# A nanobody at a tyrosine-bearing loop of glutathione S-transferase

A tyrosine sits in a loop just past the end of a helix in the target, a glutathione S-transferase from Gammaproteobacteria. Against it lay the starting binder, a nanobody of 116 residues. All structures and effects described here came from computation, and none from experiment.

Target sequence: MKLYYANSVCSLAVRIILHELSISCEYEAVNLKTKQTETGTDYLKVNPKGSVPALVLNNSEVLTENAVILQYLADINYAVELLPPVGEISRYRTLEWLNFVSTDLHRYCAPLFWSKFSDETKNTVFTPILKKKLLVVDTHLQDNKFLMGNRFTLGDGYLFVILIWLAKLKVDMNEWPNLSRYFSDMKQCKSVQKALEEEGLTNL

Starting nanobody: QVQLQESGGGLVQAGGSLRLSCAASGNTDDIIRSGWYRQAPGKEREFVAGIFRGEIFYADSVKGRFTISRDNAKNTVYLQMNSLKPEDTAVYYCAAGLRDASEMYWGQGTQVTVSS

Here is the predicted structure of the unmutated complex.
Amino acid sequence: MKLYYANSVCSLAVRIILHELSISCEYEAVNLKTKQTETGTDYLKVNPKGSVPALVLNNSEVLTENAVILQYLADINYAVELLPPVGEISRYRTLEWLNFVSTDLHRYCAPLFWSKFSDETKNTVFTPILKKKLLVVDTHLQDNKFLMGNRFTLGDGYLFVILIWLAKLKVDMNEWPNLSRYFSDMKQCKSVQKALEEEGLTNL
Amino acid sequence: QVQLQESGGGLVQAGGSLRLSCAASGNTDDIIRSGWYRQAPGKEREFVAGIFRGEIFYADSVKGRFTISRDNAKNTVYLQMNSLKPEDTAVYYCAAGLRDASEMYWGQGTQVTVSS
């Protein structure tokens, strides 16, 4: 398998999960501005949507969409600790969190990095909504070590990437004490440490 | 590479017990995930029980009736099946995930038939 990624974007969640599964993967970086891969390939020929991640499977098929790739990797490895079995409600509670992170948190956090939006738009539209959604997560983490309780699951891998983005945006994490504790705890996970080292993100 | 061989299947009356065994050979030190799966006729393969990094997991349908265990000296994983029901009738497969492998390894399967 080969993962097309970019530094510190949502594809980092796939890298974390690959290390949680203890499975090997090739990695190829993509310049998201030029759409060139590190080996000089036109990335739009790999993924016409132009985004990362993209996972090249052993049969040469290309799977895209971050949350879908995470589910695929858990399911083909039968990793019921990361994603519970089909038909059990806990699977769909895991997917609820994964979907919330991949849409609500990602959608309102990513625009804060875009130069196309004014500071006024960021501060009056995106930031207030993002803060309300972060409060939902912070309140939940008061009584839970991870999103699904005491066990790391797929949603945690993706949530951690959102928290990296908040750190890069210099968001004051003291507003969310449980998320702040959660971020510190996640940085102690060996899979997370390995993923951070591989992307040069060890100064967080 | 590993090879997995299931044994201990058979015919049993409802309420009875069976113990399945899965003997592993080859690169057994690289096994990081062990589990049991089952497939009834006309149905998809489903998770039964597993061990990942010393932590044990059960499907909701077998909790309290089935017990998974491992004998490291014999490289063997067991499934103790108690209070068996007709709906437990299936082919039971042993599976292993190896460190740095991208796919699971499977045994040939053993038939369990629970008569009413």
């Amino acid at each position: 398998m080969k993962l097309y990624y970019a530094n510190s974007v949502c594809s980092l969640a796939v890298r974390i999960i690959l290390h949680e599964l203890s499975i090997s993967c090739e990695y190829e970086a993509v310049n998201l501005k030029t759409k060139q891969t590190e080996t000089g390939t036109d990335y739009l020929k790999v993924n016409p949507k132009g985004s990362v991640p993209a996972l090249v499977l052993n049969n040469s098929e290309v799977l895209t969409e971050n949350a879908v790739i995470l589910q695929y990797l858990a399911d083909i490895n039968y990793a019921v600790e990361l994603l519970p079995p089909v038909g059990e409600i806990s699977r769909y509670r895991t997917l609820e969190w994964l979907n919330f992170v991949s849409t609500d948190l990602h959608r309102y956090c990513a625009p804060l990095f875009w130069s196309k939006f004014s500071d006024e738009t960021k501060n009056t539209v995106f930031t207030p909504i993002l803060k309300k959604k972060l409060l939902v997560v912070d309140t939940h983490l008061q009584d839970n070590k991870f999103l699904m309780g005491n066990r790391f699951t797929l949603g945690d891998g993706y949530l951690f990437v959102i928290l990296i983005w908040l750190a890069k945006l210099k968001v004051d994490m003291n507003e969310w004490p449980n998320l702040s504790r959660y971020f510190s705890d996640m940085k102690q996970c060996k899979s997370v440490q390995k993923a951070l080292e591989e992307e040069g993100l060890t100064n967080l | 590479q590993v090879q997995l061989q299931e044994s201990g299947g058979g015919l049993v009356q409802a309420g009875g017990s069976l113990r399945l065994s899965c003997a592993a050979s080859g690169n057994t030190d690289d096994i990081i995930r062990s589990g049991w799966y089952r497939q009834a006729p006309g149905k998809e393969r489903e998770f039964v029980a597993g061990i990942f990094r010393g932590e044990i997991f059960y499907a909701d349908s077998v909790k309290g009736r089935f017990t998974i265990s491992r004998d490291n000296a014999k490289n063997t994983v067991y499934l103790q099946m108690n209070s068996l029901k007709p709906e437990d009738t299936a082919v039971y497969y042993c599976a292993a995930g190896l460190r740095d492998a991208s796919e699971m390894y499977w045994g040939q399967g053993t038939q369990v038939t629970v008569s009413s």

Numbering is sequential along each chain, with no antibody scheme applied. The tyrosine is the target's Y78, and at the start the binder's Y37, M104 and W106 lay against it. Nearby, the binder's F47, F52 and F57 covered the target's V80, E81 and P85, while the binder's R33 and E55 formed salt bridges with E81 and R151, respectively. The third binding loop, CDR3, ran along the target's S22 to S24.

Every mutation below was made in the binder. Each step was built on, and compared with, the best design so far, called the working design.

## The binding loops and the S22 to S24 stretch

Step 1 combined F52Y, E55R and M104A. F52 had rested on the target's E81, E55 had paired with R151, and M104 had lain against N77 and Y78. For predicted binding, the combination was strongly detrimental, and it was dropped. The model could not place the variant reliably. An arginine facing R151 would turn attraction into repulsion, a plausible cause, though this step could not separate the mutations.

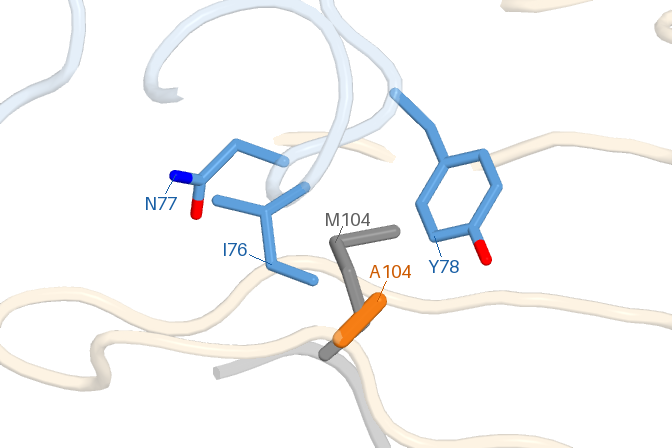
M104A near the target's I76, N77 and Y78, with the old side chain in gray, the new one in orange and target residues in blue. These views use one predicted model apiece and draw its polar contacts as dashes; the text counts only contacts that most of the models share.

Step 2 made I32T, R99K and D100R. I32 had grazed the target's L21 and S22, R99 had grazed S22, and D100 had hydrogen-bonded through its backbone to S22 and S24. By prediction, this variant may well bind less tightly than the working design, which was kept. No dependable pose emerged. A long arginine might have disturbed the close backbone approach at position 100.

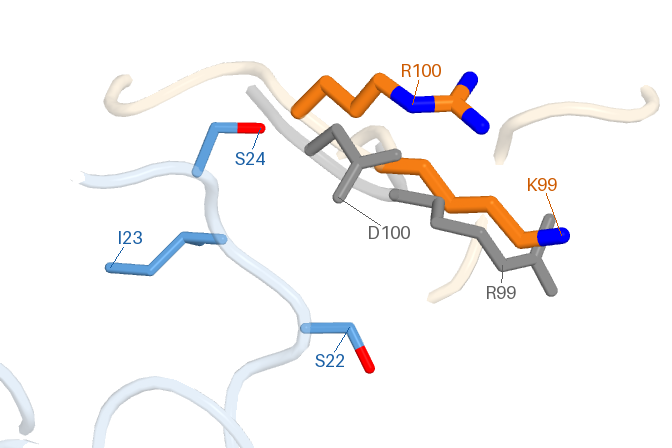
D100R and R99K beside the target's S22, I23 and S24.

Step 3 brought I32L, D100G and E103G. I32 and D100 had the contacts just described, and E103 had only brushed the target's N58. In silico, affinity improved, and the variant became the working design. G100 paired backbone to backbone with both S22 and S24, and the backbone of G103 hydrogen-bonded to N77. L32 just reached S22, and the binder's S102 lost its bond to N58. Glycine permits backbone shapes that other residues resist, so the loop may have settled closer, although no single mutation could be credited.

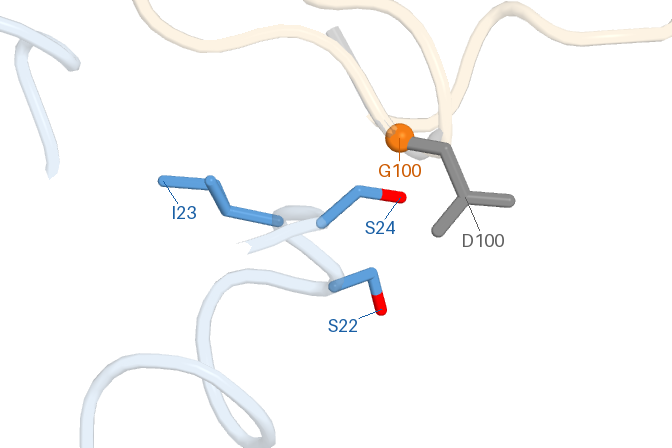
D100G alongside the target's S22, I23 and S24.

Step 4 tried L32P, R53E and G103N. L32 had lightly touched the target's S22, R53 had hydrogen-bonded to it, and G103 had bonded to N77. Under these mutations, predicted binding was far worse, and none was kept. P32 and E53 preserved the S22 contacts, and the binder's R99 added a hydrogen bond there, but N103 merely brushed N58. The N77 bond was gone, as were G100's backbone pairing with S24 and M104's packing on Y78. Losses so widely spread suggested that CDR3 had shifted.

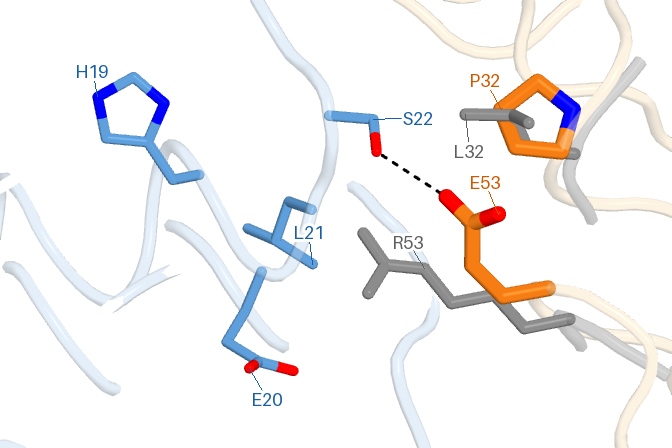
R53E and L32P near the target's H19, E20, L21 and S22.

## The face from Y78 to E81

Step 5 made M104A alone, replacing a methionine that lay against the target's Y78. For modelled binding, the mutation was beneficial, and it joined the working design. A104 still touched Y78, while the binder's R33 lost a hydrogen bond to the backbone of N77. The contacts did not explain the gain, though a methyl group may fit beside the ring more easily than a long, flexible chain. This result also suggested that the trouble in step 1 lay with the other mutations.

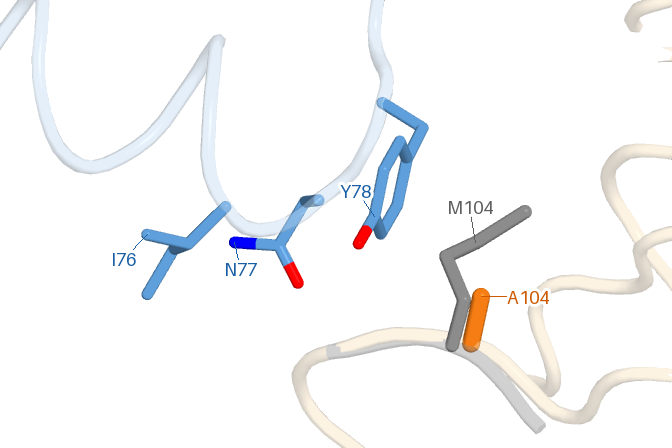
M104A beside the target's I76, N77 and Y78.

Step 6 combined F52R, A101S and G103T. F52 had leaned on the target's E81, A101 had skimmed S22, I23 and N77, and G103 had bonded to N77. The variant was predicted to bind far less tightly and was set aside. Its position on the target was uncertain. Arginine might seem a natural partner for E81, but R33 already filled that role, and a branched threonine may have hindered the loop at 103.

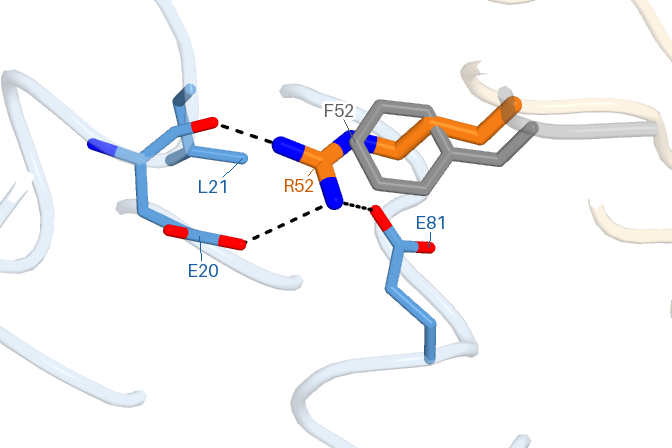
F52R near the target's E20, L21 and E81.

Step 7 introduced R33L, E55D and A101I. R33 had lain on the target's A79 and paired with E81, E55 had paired with R151, and A101 had made its same light contacts. In silico, affinity declined sharply, so the working design stood. No trustworthy complex was obtained. Leucine cannot form a salt bridge and aspartate has a shorter reach than glutamate, so both charge pairs may have suffered.

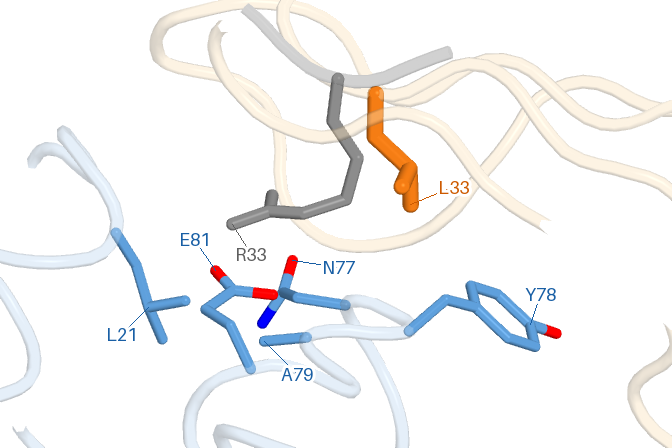
R33L among the target's L21, N77, Y78, A79 and E81.

Step 8 tested F57Q alone. The phenylalanine had spanned the target's V80, E81 and R151. Under F57Q, predicted binding was essentially unaffected, and F57 was retained. Q57 touched only V80, but the binder's R33 gained hydrogen bonds to the backbones of N77 and Y78 and settled against Y78. These gains may have offset the loss of the ring.

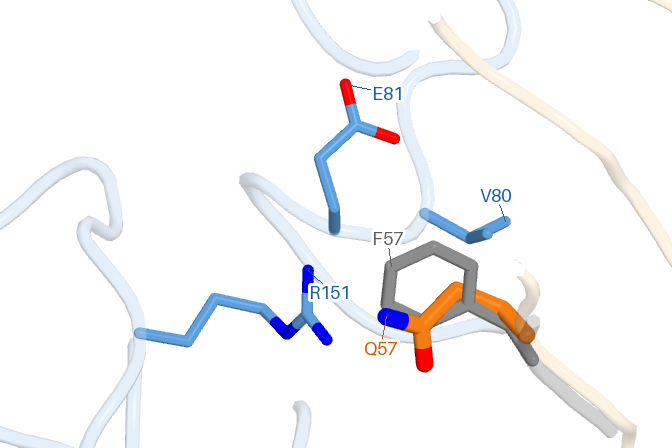
F57Q facing the target's V80, E81 and R151.

Step 9 made F57L, A101L and G103W. F57 had covered the target's V80, E81 and R151, A101 had skimmed S22, I23 and N77, and G103 had bonded to N77. For computed binding, the set was severely detrimental and was discarded. The variant could not be docked with confidence. Since position 57 had tolerated glutamine, the added bulk in CDR3, especially tryptophan in place of glycine, seemed the likelier cause.

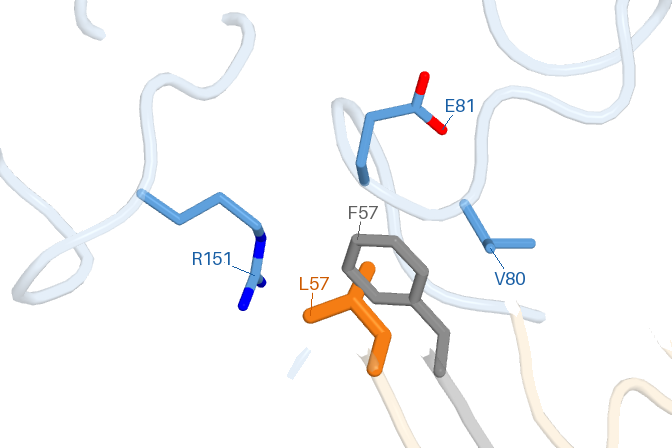
F57L facing the target's V80, E81 and R151.

## CDR3 along N77 and Y78

Step 10 combined R33D, G100K and S102L. R33 had contacted the target's A79 and E81, G100 had bonded to S22 and S24, and S102 by then had a hydrogen bond to N77. The prediction was for much weaker binding, and the working design was unchanged. No reliable pose was found. Each mutation carried a risk: aspartate could repel E81, lysine could constrain the backbone, and leucine lacks serine's hydroxyl.

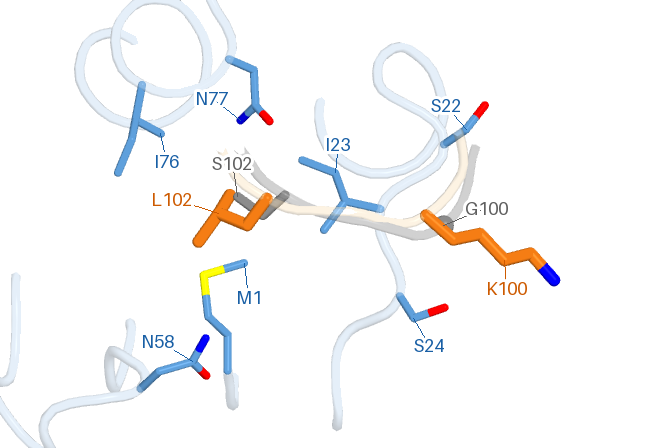
S102L and G100K with the target's S22, I23, S24, N58 and N77.

Step 11 tried F52V, A101G and G103Q. F52 had rested on the target's E81, A101 had grazed S22, I23 and N77, and G103 had bonded to N77. In silico, affinity fell steeply, and the variant was abandoned. V52 still touched E81, and G101 still grazed S22 and I23. Q103 only brushed N58 and N77, however, and the hydrogen bonds to N77 from both 102 and 103 disappeared. As in step 4, a side chain at 103 may have displaced the loop from N77.

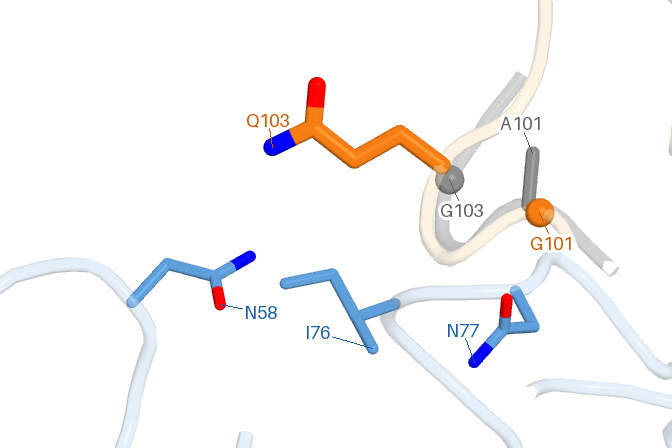
G103Q and A101G near the target's N58, I76 and N77.

Step 12 made A104D alone, where alanine had sat against the target's Y78. Under A104D, modelled binding was far worse, so alanine stayed. The model gave no convincing arrangement of the complex. Methionine and alanine, both nonpolar, had been accommodated here, so the likely cost was pressing a water-loving charge against an aromatic ring.

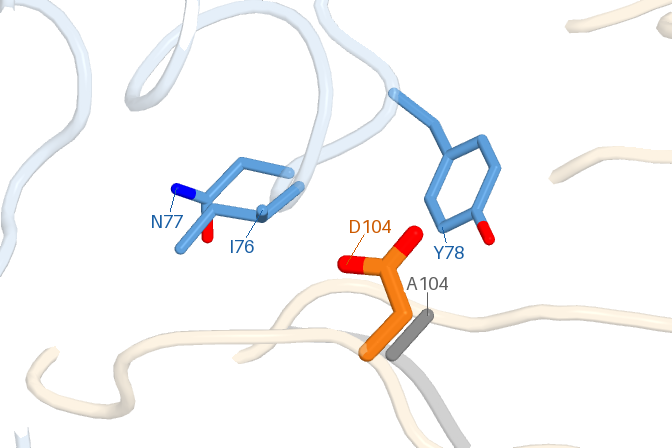
A104D beside the target's I76, N77 and Y78.

Step 13 brought L32I, E55M and G100Y. L32 had been grazing the target's L21 and S22, E55 had paired with R151, and G100 had bonded to S22 and S24. For predicted binding, the trio was detrimental and was not adopted. I32 kept the light contacts, but M55 found no lasting partner and Y100 held only the backbone bond to S22. The binder's R33 regained its bond to N77, which apparently did not make up for losing the salt bridge and S24.

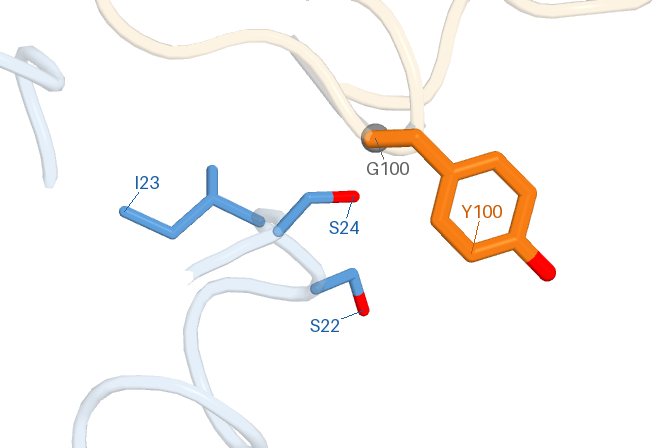
G100Y alongside the target's S22, I23 and S24.

Step 14 combined G97T, L98V and A101E. Neither G97 nor L98 had touched the target consistently, while A101 had skimmed S22, I23 and N77. By prediction, this variant may well bind more tightly, and it became the working design. T97 now packed against Y78, V98 remained out of steady contact, and E101 made the same light contacts as alanine. Extra cover for the tyrosine was the most visible explanation, though G97T was never tested alone.

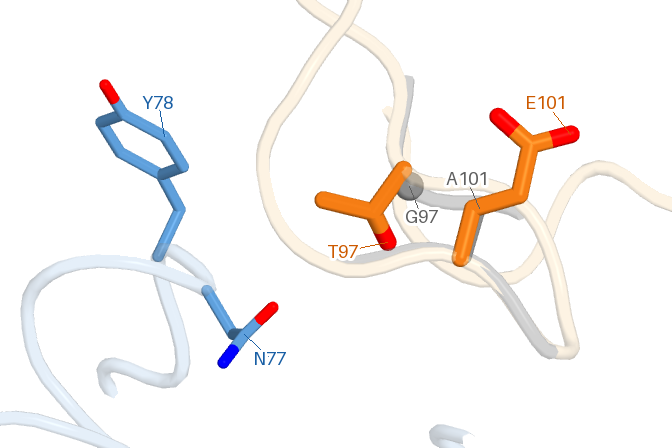
A101E and G97T near the target's N77 and Y78.

## CDR2 and its neighbours around E81

Step 15 made T28V, F52Y and G54D. Of the old residues, only F52 had a steady contact, with the target's E81. In silico, affinity was on par with the working design, which was retained. Y52 stayed on E81 and added a hydrogen bond to the backbone of E20, while V28 and D54 found no regular partners. The new bond may only have replaced one that the hydroxyl would otherwise make with water.

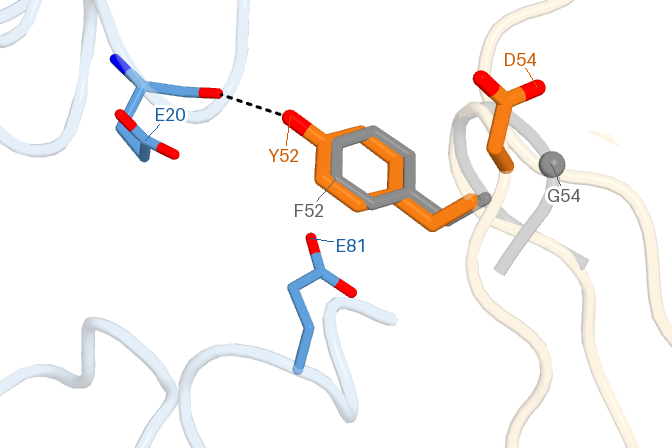
F52Y and G54D near the target's E20 and E81.

Step 16 tried R33L, F57L and A59H. R33 had engaged the target's A79 and E81, F57 had covered V80, E81 and R151, and A59 had just reached E88. Under these mutations, computed binding was much worse, and they were rejected. The binding pose was left unresolved. As in the other steps that replaced R33, losing the salt bridge to E81 was a reasonable suspect, though it was never isolated.

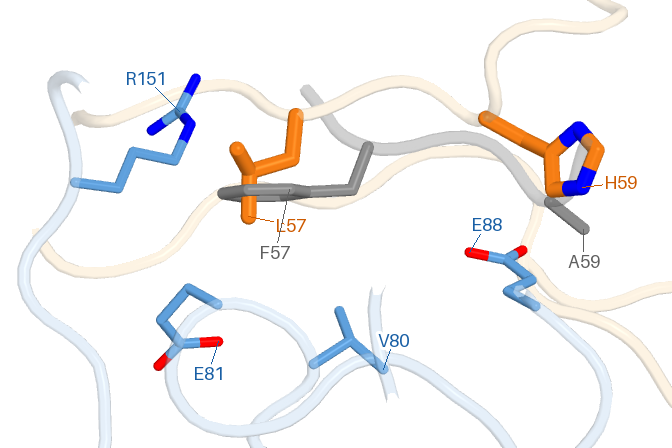
F57L and A59H with the target's V80, E81, E88 and R151.

Step 17 combined S34M, F52Y and G54D. S34 and G54 had no persistent contacts, and F52 had rested on the target's E81. For predicted binding, the set was neutral and was not carried forward. Y52 again lay on E81 and bonded to the backbone of E20, while M34 and D54 did not engage the target. The agreement with step 15 suggested that either aromatic residue suited position 52.

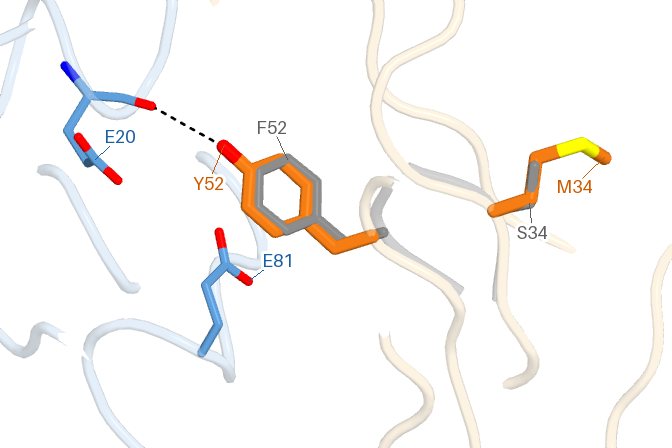
F52Y and S34M near the target's E20 and E81.

## The interface as a whole

The best design overall came from step 14 and carried I32L, G97T, L98V, D100G, A101E, E103G and M104A. It was predicted to bind far better than the starting nanobody, with a confidently modelled interface.

Final nanobody: QVQLQESGGGLVQAGGSLRLSCAASGNTDDILRSGWYRQAPGKEREFVAGIFRGEIFYADSVKGRFTISRDNAKNTVYLQMNSLKPEDTAVYYCAATVRGESGAYWGQGTQVTVSS

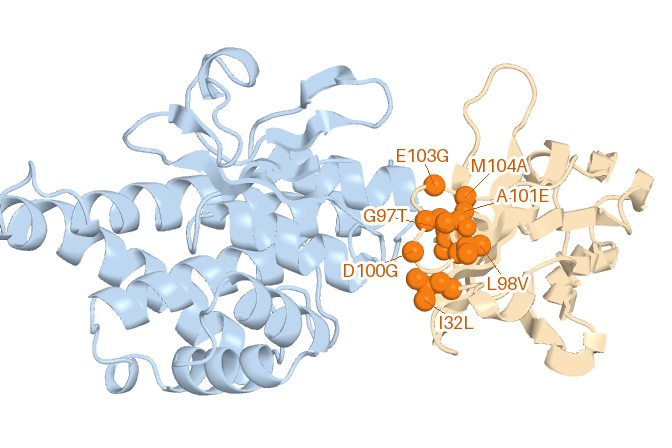
The final complex, with the target in pale blue, the binder in pale orange and side chains that differ from the start as orange spheres.

The predictions favored surrounding the target's Y78 with uncharged side chains: the binder's aromatic Y37 and W106, together with small residues at 97 and 104. The clearest evidence was at 104, where alanine outperformed methionine and aspartate fared very poorly.

Along the target's S22, S24 and N77, the predictions favored close hydrogen bonding by CDR3, with glycine at the binder's 100 and 103 and serine at 102. Every variant that replaced either glycine did worse, although always alongside other mutations. Position 101 had room for glutamate.

Across the target's V80, E81, P85 and R151, the favored binder kept R33 opposite E81, E55 opposite R151, and F47 on V80 and P85. Position 52 accepted phenylalanine or tyrosine, and 57 accepted phenylalanine or glutamine. The predictions argued against breaking or reversing the salt bridges, adding side chains at the CDR3 glycines and, most directly, placing a negative charge at 104 against Y78.